Client: The target is a DUF3194 domain-containing protein from Methanobacteriaceae, and the sequence may be just one domain of it. The binder is a nanobody. Numbering runs sequentially along each chain.
Target sequence: MKKLKSLNQEELDEISDFLSSTAIDYILSKVSSKELLDIDVNIEISYKTELDVDMSIALDFDEFSSCNNELINQTIDISLSALDSFLDSYRE
Starting nanobody: QVQLQESGGGLVQAGGSLRLSCAASGNVSSVYTVGWYRQAPGKEREFVAAIYPGDITDYADSVKGRFTISRDNAKNTVYLQMNSLKPEDTAVYYCASNALRYWGQGTQVTVSS

Predicted structure:
Amino acid sequence: MKKLKSLNQEELDEISDFLSSTAIDYILSKVSSKELLDIDVNIEISYKTELDVDMSIALDFDEFSSCNNELINQTIDISLSALDSFLDSYRE
Amino acid sequence: QVQLQESGGGLVQAGGSLRLSCAASGNVSSVYTVGWYRQAPGKEREFVAAIYPGDITDYADSVKGRFTISRDNAKNTVYLQMNSLKPEDTAVYYCASNALRYWGQGTQVTVSS
């Protein structure tokens, strides 16, 4: 078991940037830029005894598609999976 | 500042193979996900493959099973092995990173029948 080092605000901002960038990468790999009007990624991070991350995504499409929830769930899953490896540089 | 540079493109006959490279330089520690995109004349740019931290990979349906993305962290380089090439794969291939914030200049791949 590896424990995260103490994180300052700059490091928390880096984690947030990583998560939002990763989410946008995945979404743009799955949908046409012509049909996607907006991506809103909200990330809440706190670090008390452990890192607590809450990630939510809202997508705005030009069409009436109902596939929005599946894409959001997949995006969150891949972002949090990639986060585990990203955090290796922050472990003691 | 991150710079991405593609290489390895060229002319190949259908059924052949090519390996593309995407070398990162500059502040390489800030490069997270690397993806390959391609654009044929008169068409929109389309996603090809991506590699995320932890070597998590993803592929467009049109290339799955034929293309393999991989990473050599010691060289700060991502590779795209392209097998069983088809004329439809003809395009300029670009690597990109971090929500498409960084792009390379592109490398031409031409597949003749």
What does the binding site look like?

Consultant: It is helical, formed by two stretches of the target. One runs from E14 to K30, the other from I78 to F86. Greasy residues such as F18, I24, L28, I78 and F86 sit among small ones (S21, S81, A82), with acidic D17 and D25 and basic K30 nearby. In the starting model, the nanobody's Y32 (CDR1), Y52, P53 and I56 (CDR2) and L100 (CDR3) cover greasy surface, while its D58 and R101 form salt bridges with target K30 and D17. All of this, poses and outcomes alike, comes from a structure prediction model rather than measurement, and real binding may differ.

Client: The starting design is the baseline, then. The first step is Y32F + Y52F + R101Y, one mutation in each CDR. What happens?

Consultant: It is predicted to bind far worse, so the baseline stays. F32 still touches target F18 and F86 but loses S21. F52 keeps T22 and Y26, and trades I78 for D25. Y101 has no steady contact, where R101 had a salt bridge with D17 and a hydrogen bond to S21. Losing that positive charge beside an acid may contribute, but the three mutations can't be separated.

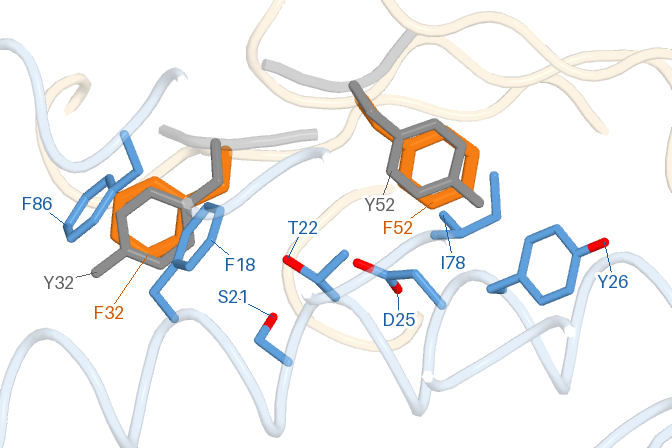
Close-up of Y32F and Y52F, with target residues F18, S21, T22, D25, Y26, I78 and F86; the old side chains are gray, the new ones orange and the target's residues blue. Only one of the repeated predictions is pictured each time, with dashes for its possible hydrogen bonds; the discussion ignores those that don't recur across predictions.

Client: Next is a pair in CDR1, V31I + Y32W. Does the larger ring matter?

Consultant: Predicted binding hardly moves, and the baseline is unchanged. W32 keeps Y32's contacts with F18, S21 and F86 and adds D17. Residue 31 has no steady contact as either V or I. Meanwhile R101 loses its salt bridge with D17, which may offset what the bigger side chain gains.

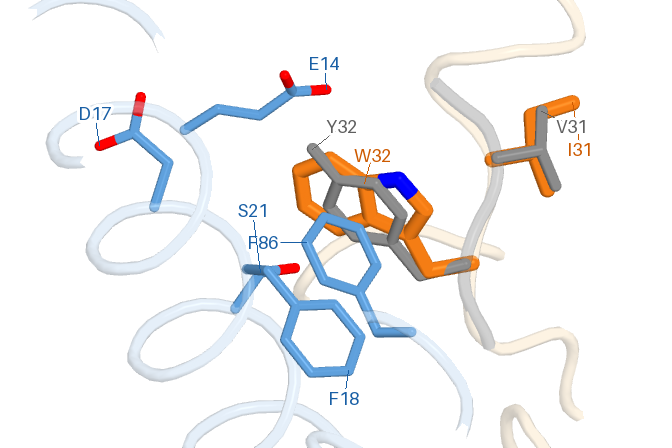
Close-up of V31I and Y32W, with target residues E14, D17, F18, S21 and F86.

Client: The next step joins CDR1 and CDR2: Y32F + I56V.

Consultant: The modelled interaction gets much weaker, and the baseline stands. F32 again loses S21. V56 touches only I78, where I56 also reached S81 and A82; valine is smaller, so it probably fills less of that surface. The R101 salt bridge with D17 goes too. Which mutation costs more is unclear.

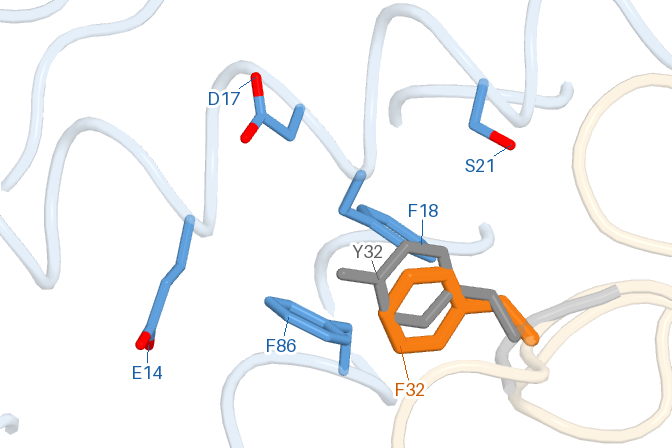
Close-up of Y32F, with target residues E14, D17, F18, S21 and F86.

Client: What about S29R + R101Q, which puts a positive charge in CDR1 and removes one from CDR3?

Consultant: The prediction is about level with the baseline, which is kept. The binder's S29 had no steady contact, whereas R29 forms a salt bridge with target E14. Q101 loses R101's contacts with D17 and S21. One charge pair plausibly makes up for the other.

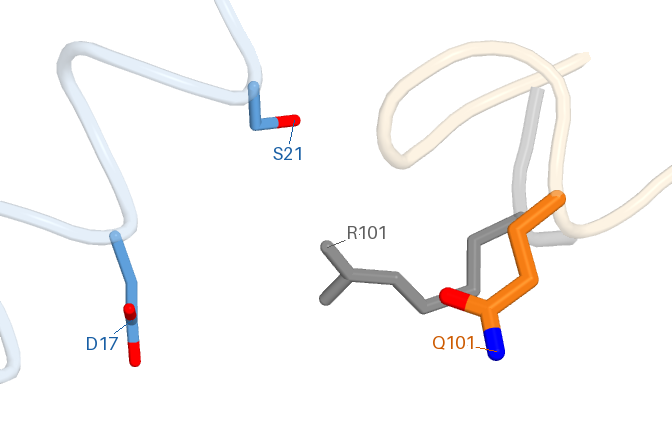
Close-up of R101Q, with target residues D17 and S21.

Client: Then Y32I + N98M, in CDR1 and CDR3?

Consultant: It is predicted to bind worse, and the baseline doesn't change. I32 has no steady contact, so everything Y32 did at F18, S21 and F86 is gone, though neighbouring V31 now touches F86. M98 reaches D25 and L28, but L100 leaves L28 and R101 loses D17. An isoleucine has no aromatic ring to lay against this surface, which may be part of the cost.

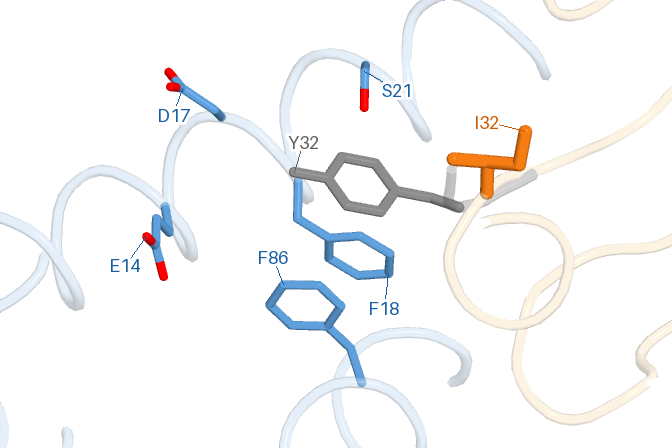
Close-up of Y32I, with target residues E14, D17, F18, S21 and F86.

Client: Back to CDR1 with S30R + Y32W.

Consultant: This one is predicted to bind better, and it becomes the baseline. The binder's S30 had no steady contact; R30 forms a salt bridge with D17, replacing the one R101 gives up. W32 touches D17, F18, S21 and F86. Because Y32W beside V31I made little difference, R30 is the likelier source of the gain: a positive charge suits acidic D17. Neither mutation was tested alone.

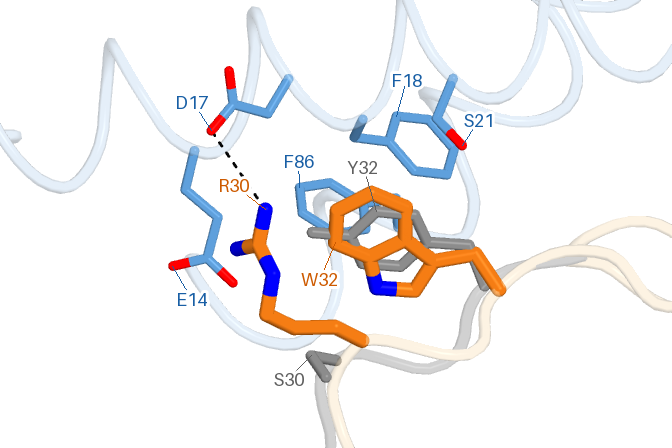
Close-up of S30R and Y32W, with target residues E14, D17, F18, S21 and F86.

Client: On that baseline, consider V31I + W32Y + P53R.

Consultant: Little changes in the prediction, so the baseline holds. Y32 keeps the tryptophan's contacts and adds a hydrogen bond to D17. In CDR2, P53 touched F18 and A82, while the longer R53 touches F18, S85 and F86. I31 still does nothing visible. The swaps seem roughly even.

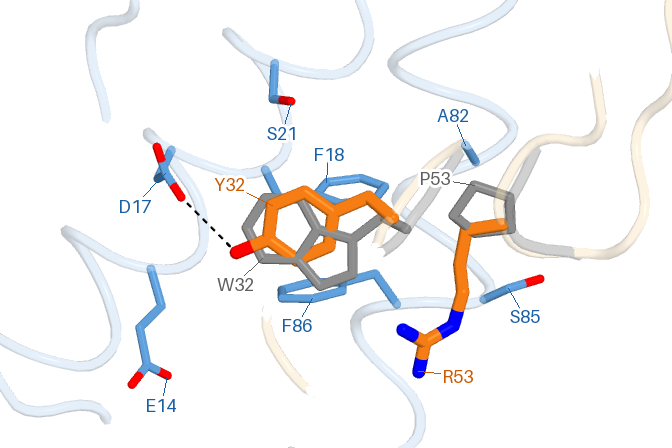
Close-up of W32Y and P53R, with target residues E14, D17, F18, S21, A82, S85 and F86.

Client: And V28T + V31I + W32Y, all in CDR1?

Consultant: The modelled interaction gets weaker, and the baseline stays. The contacts don't explain it. Y32 hydrogen-bonds to D17 and still touches F18, S21 and F86, and R101 even regains its salt bridge with D17 and hydrogen bond to S21. Residues 28 and 31 have no steady contact before or after.

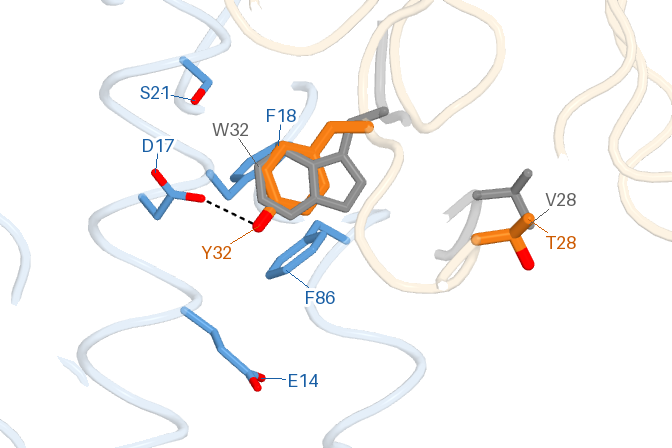
Close-up of V28T and W32Y, with target residues E14, D17, F18, S21 and F86.

Client: Now one mutation per CDR: W32Y + P53Y + N98H.

Consultant: Predicted binding improves, and this is the new baseline. Y53 touches F18, S85 and F86, where P53 had F18 and A82. H98 hydrogen-bonds to D17 and touches S21; N98 made only marginal contact. Y32 also hydrogen-bonds to D17, but gives up S21. A broad aromatic at 53 plausibly suits F18 and F86, though the three mutations share the credit.

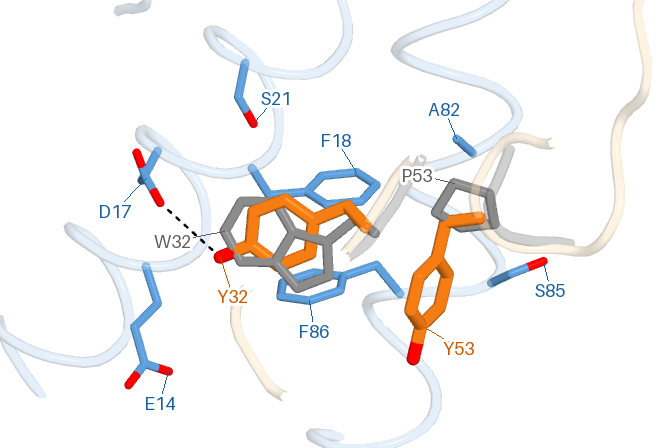
Close-up of W32Y and P53Y, with target residues E14, D17, F18, S21, A82, S85 and F86.

Client: Does CDR2 accept Y53L + G54T?

Consultant: It is predicted to bind far worse, so the baseline is kept. L53 holds on to F18 and F86 but loses S85, and it has no aromatic ring. T54 gains A82, and D58 gains a hydrogen bond to target S29. Against that, Y52 leaves I78, and I56 leaves S81 and A82. The damage spreads beyond the mutated residues, perhaps because the smaller L53 supports the loop's contacts less well.

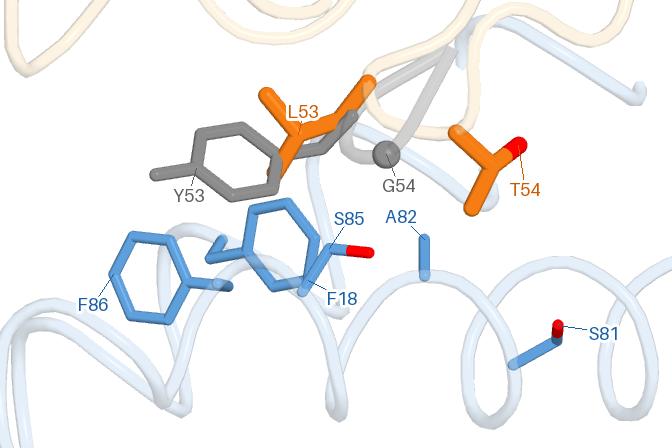
Close-up of Y53L and G54T, with target residues F18, S81, A82, S85 and F86.

Client: What does Y32W + A99H do, in CDR1 and CDR3?

Consultant: The modelled interaction gets stronger, and this design takes over as the baseline. A99 touched S21 and I24, and its backbone hydrogen-bonded to D25. H99 keeps all that, touches D25 as well, and its side chain hydrogen-bonds to S21, including S21's backbone. W32 regains D17 and S21, and T33 gains a hydrogen bond to D25. H98 loses its contacts with D17 and S21, and L100 a backbone hydrogen bond to D25. A polar ring at 99 probably suits S21, but W32 arrived with it.

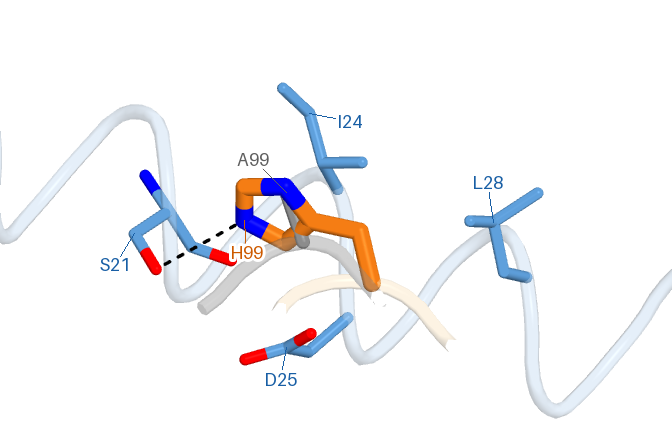
Close-up of A99H, with target residues S21, I24, D25 and L28.

Client: The next step is R30K + Y52N + Y53N.

Consultant: Much weaker predicted binding, and the baseline stays. The model gives no trustworthy placement for this variant, so its new contacts can't be read. Before, R30 paired with D17, Y52 touched T22, Y26 and I78, and Y53 touched F18, S85 and F86. Replacing two aromatics with small, polar asparagines is a likely cause, since lysine at least keeps the charge at 30.

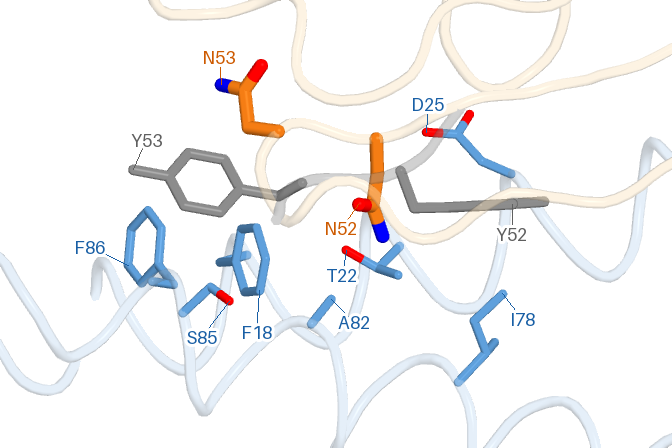
Close-up of Y52N and Y53N, with the variant laid onto the earlier design's pose and target residues F18, T22, D25, I78, A82, S85 and F86.

Client: Staying in CDR2, how does Y53R + D58N fare?

Consultant: It is predicted to bind worse, leaving the baseline as it was. R53 touches the same F18, S85 and F86 as Y53. N58 gains Y26 and hydrogen bonds to target S29 and K30, but loses D58's salt bridge with K30. Y52 also leaves T22, and H99 no longer rests against D25. Losing the negative charge opposite a lysine may well matter.

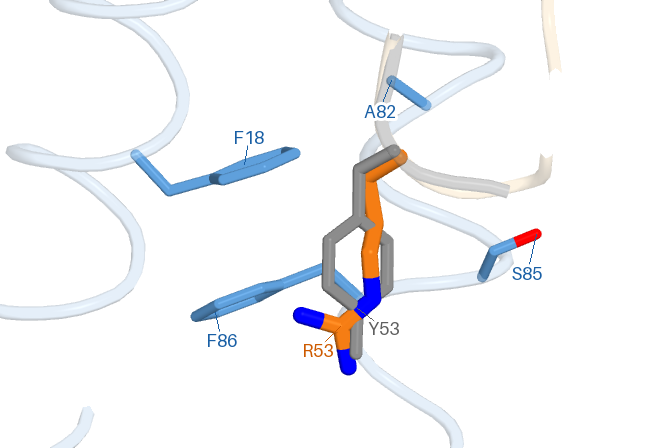
Close-up of Y53R, with target residues F18, A82, S85 and F86.

Client: What if position 99 loses its side chain, in W32Y + H99G?

Consultant: The modelled interaction weakens, and the baseline is retained. G99 keeps only its backbone hydrogen bond to D25; the contacts with S21 and I24 vanish, as glycine has no side chain to make them. Y32 touches F18 and F86 but not D17 or S21, and T33 loses its hydrogen bond to D25. New framework contacts, Y37 with target S29 and E44 with K34, don't appear to compensate.

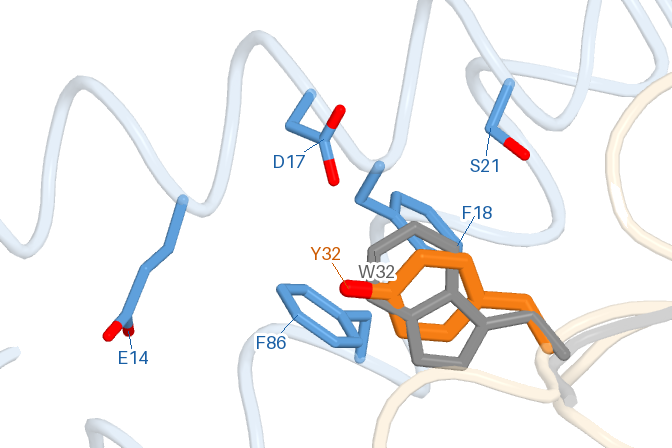
Close-up of W32Y, with target residues E14, D17, F18, S21 and F86.

Client: And R30L + L100V?

Consultant: Worse, according to the prediction, so the baseline remains. L30 has no charge to pair with D17, and V100 no longer reaches L28. H98 moves onto D25 and L28, but T33 loses its hydrogen bond to D25, and H99 loses I24 and its hydrogen bond to S21's backbone. The lost charge pair is a plausible factor, though not an isolated one.

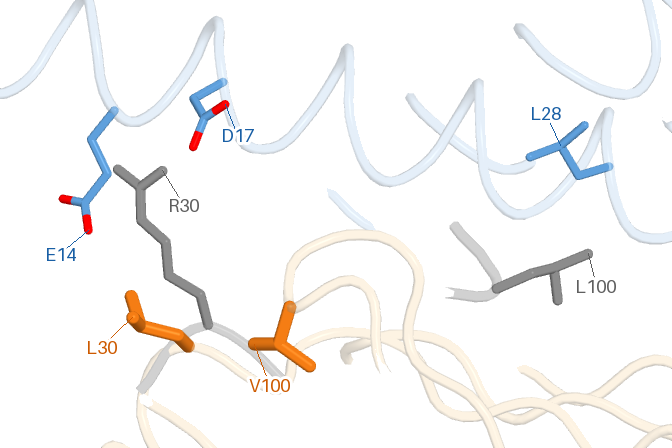
Close-up of R30L and L100V, with target residues E14, D17 and L28.

Client: Then Y53P + H99A?

Consultant: It is predicted to bind worse, and the baseline is kept. P53 touches F18 and A82 instead of F18, S85 and F86. A99 keeps S21, I24 and the backbone hydrogen bond to D25, but is too small and nonpolar to replace the histidine's hydrogen bonds to S21. T33 loses its bond to D25 as well. W32 swaps S21 for E14, while E44 gains K34 and H98 gains S21.

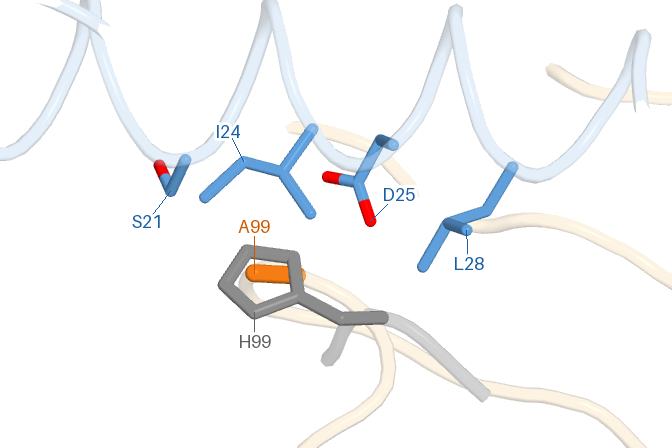
Close-up of H99A, with target residues S21, I24, D25 and L28.

Client: Where does that leave the design?

Consultant: The best is the baseline set by Y32W + A99H. Relative to the start it carries S30R, Y32W, P53Y, N98H and A99H, and it is predicted to bind far better.
Final nanobody: QVQLQESGGGLVQAGGSLRLSCAASGNVSRVWTVGWYRQAPGKEREFVAAIYYGDITDYADSVKGRFTISRDNAKNTVYLQMNSLKPEDTAVYYCASHHLRYWGQGTQVTVSS

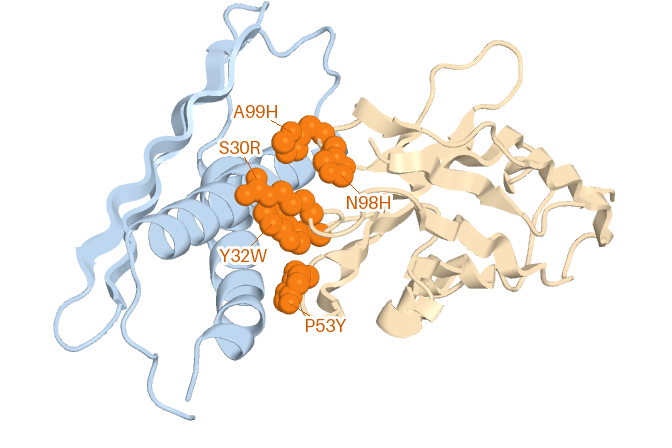
The whole final complex, with the target pale blue, the binder pale orange and the side chains that differ from the start shown as orange spheres.

Client: So what does this target want from a binder?

Consultant: The predictions favor a large aromatic at 32, against F18 and F86. W and Y both appear in improved designs, while the steps with F or I there do worse. They also favor aromatics in CDR2: Y52 against T22, Y26 and I78, and Y53 against F18, S85 and F86. Arginine at 53 reaches the same patch without a predicted gain, and leucine, asparagine and proline come with losses. I56 is best left at full size over I78, S81 and A82.

Charge should match: R30 facing D17, D58 facing K30. R101 looks dispensable, since its salt bridge is absent from the best design. At 99, histidine suits S21 and D25 better than alanine or glycine, and L100 is worth keeping on L28. What to avoid is shrinking the aromatics or removing the paired charges. Most of these mutations were tested in combination, so each lesson about a single position remains tentative.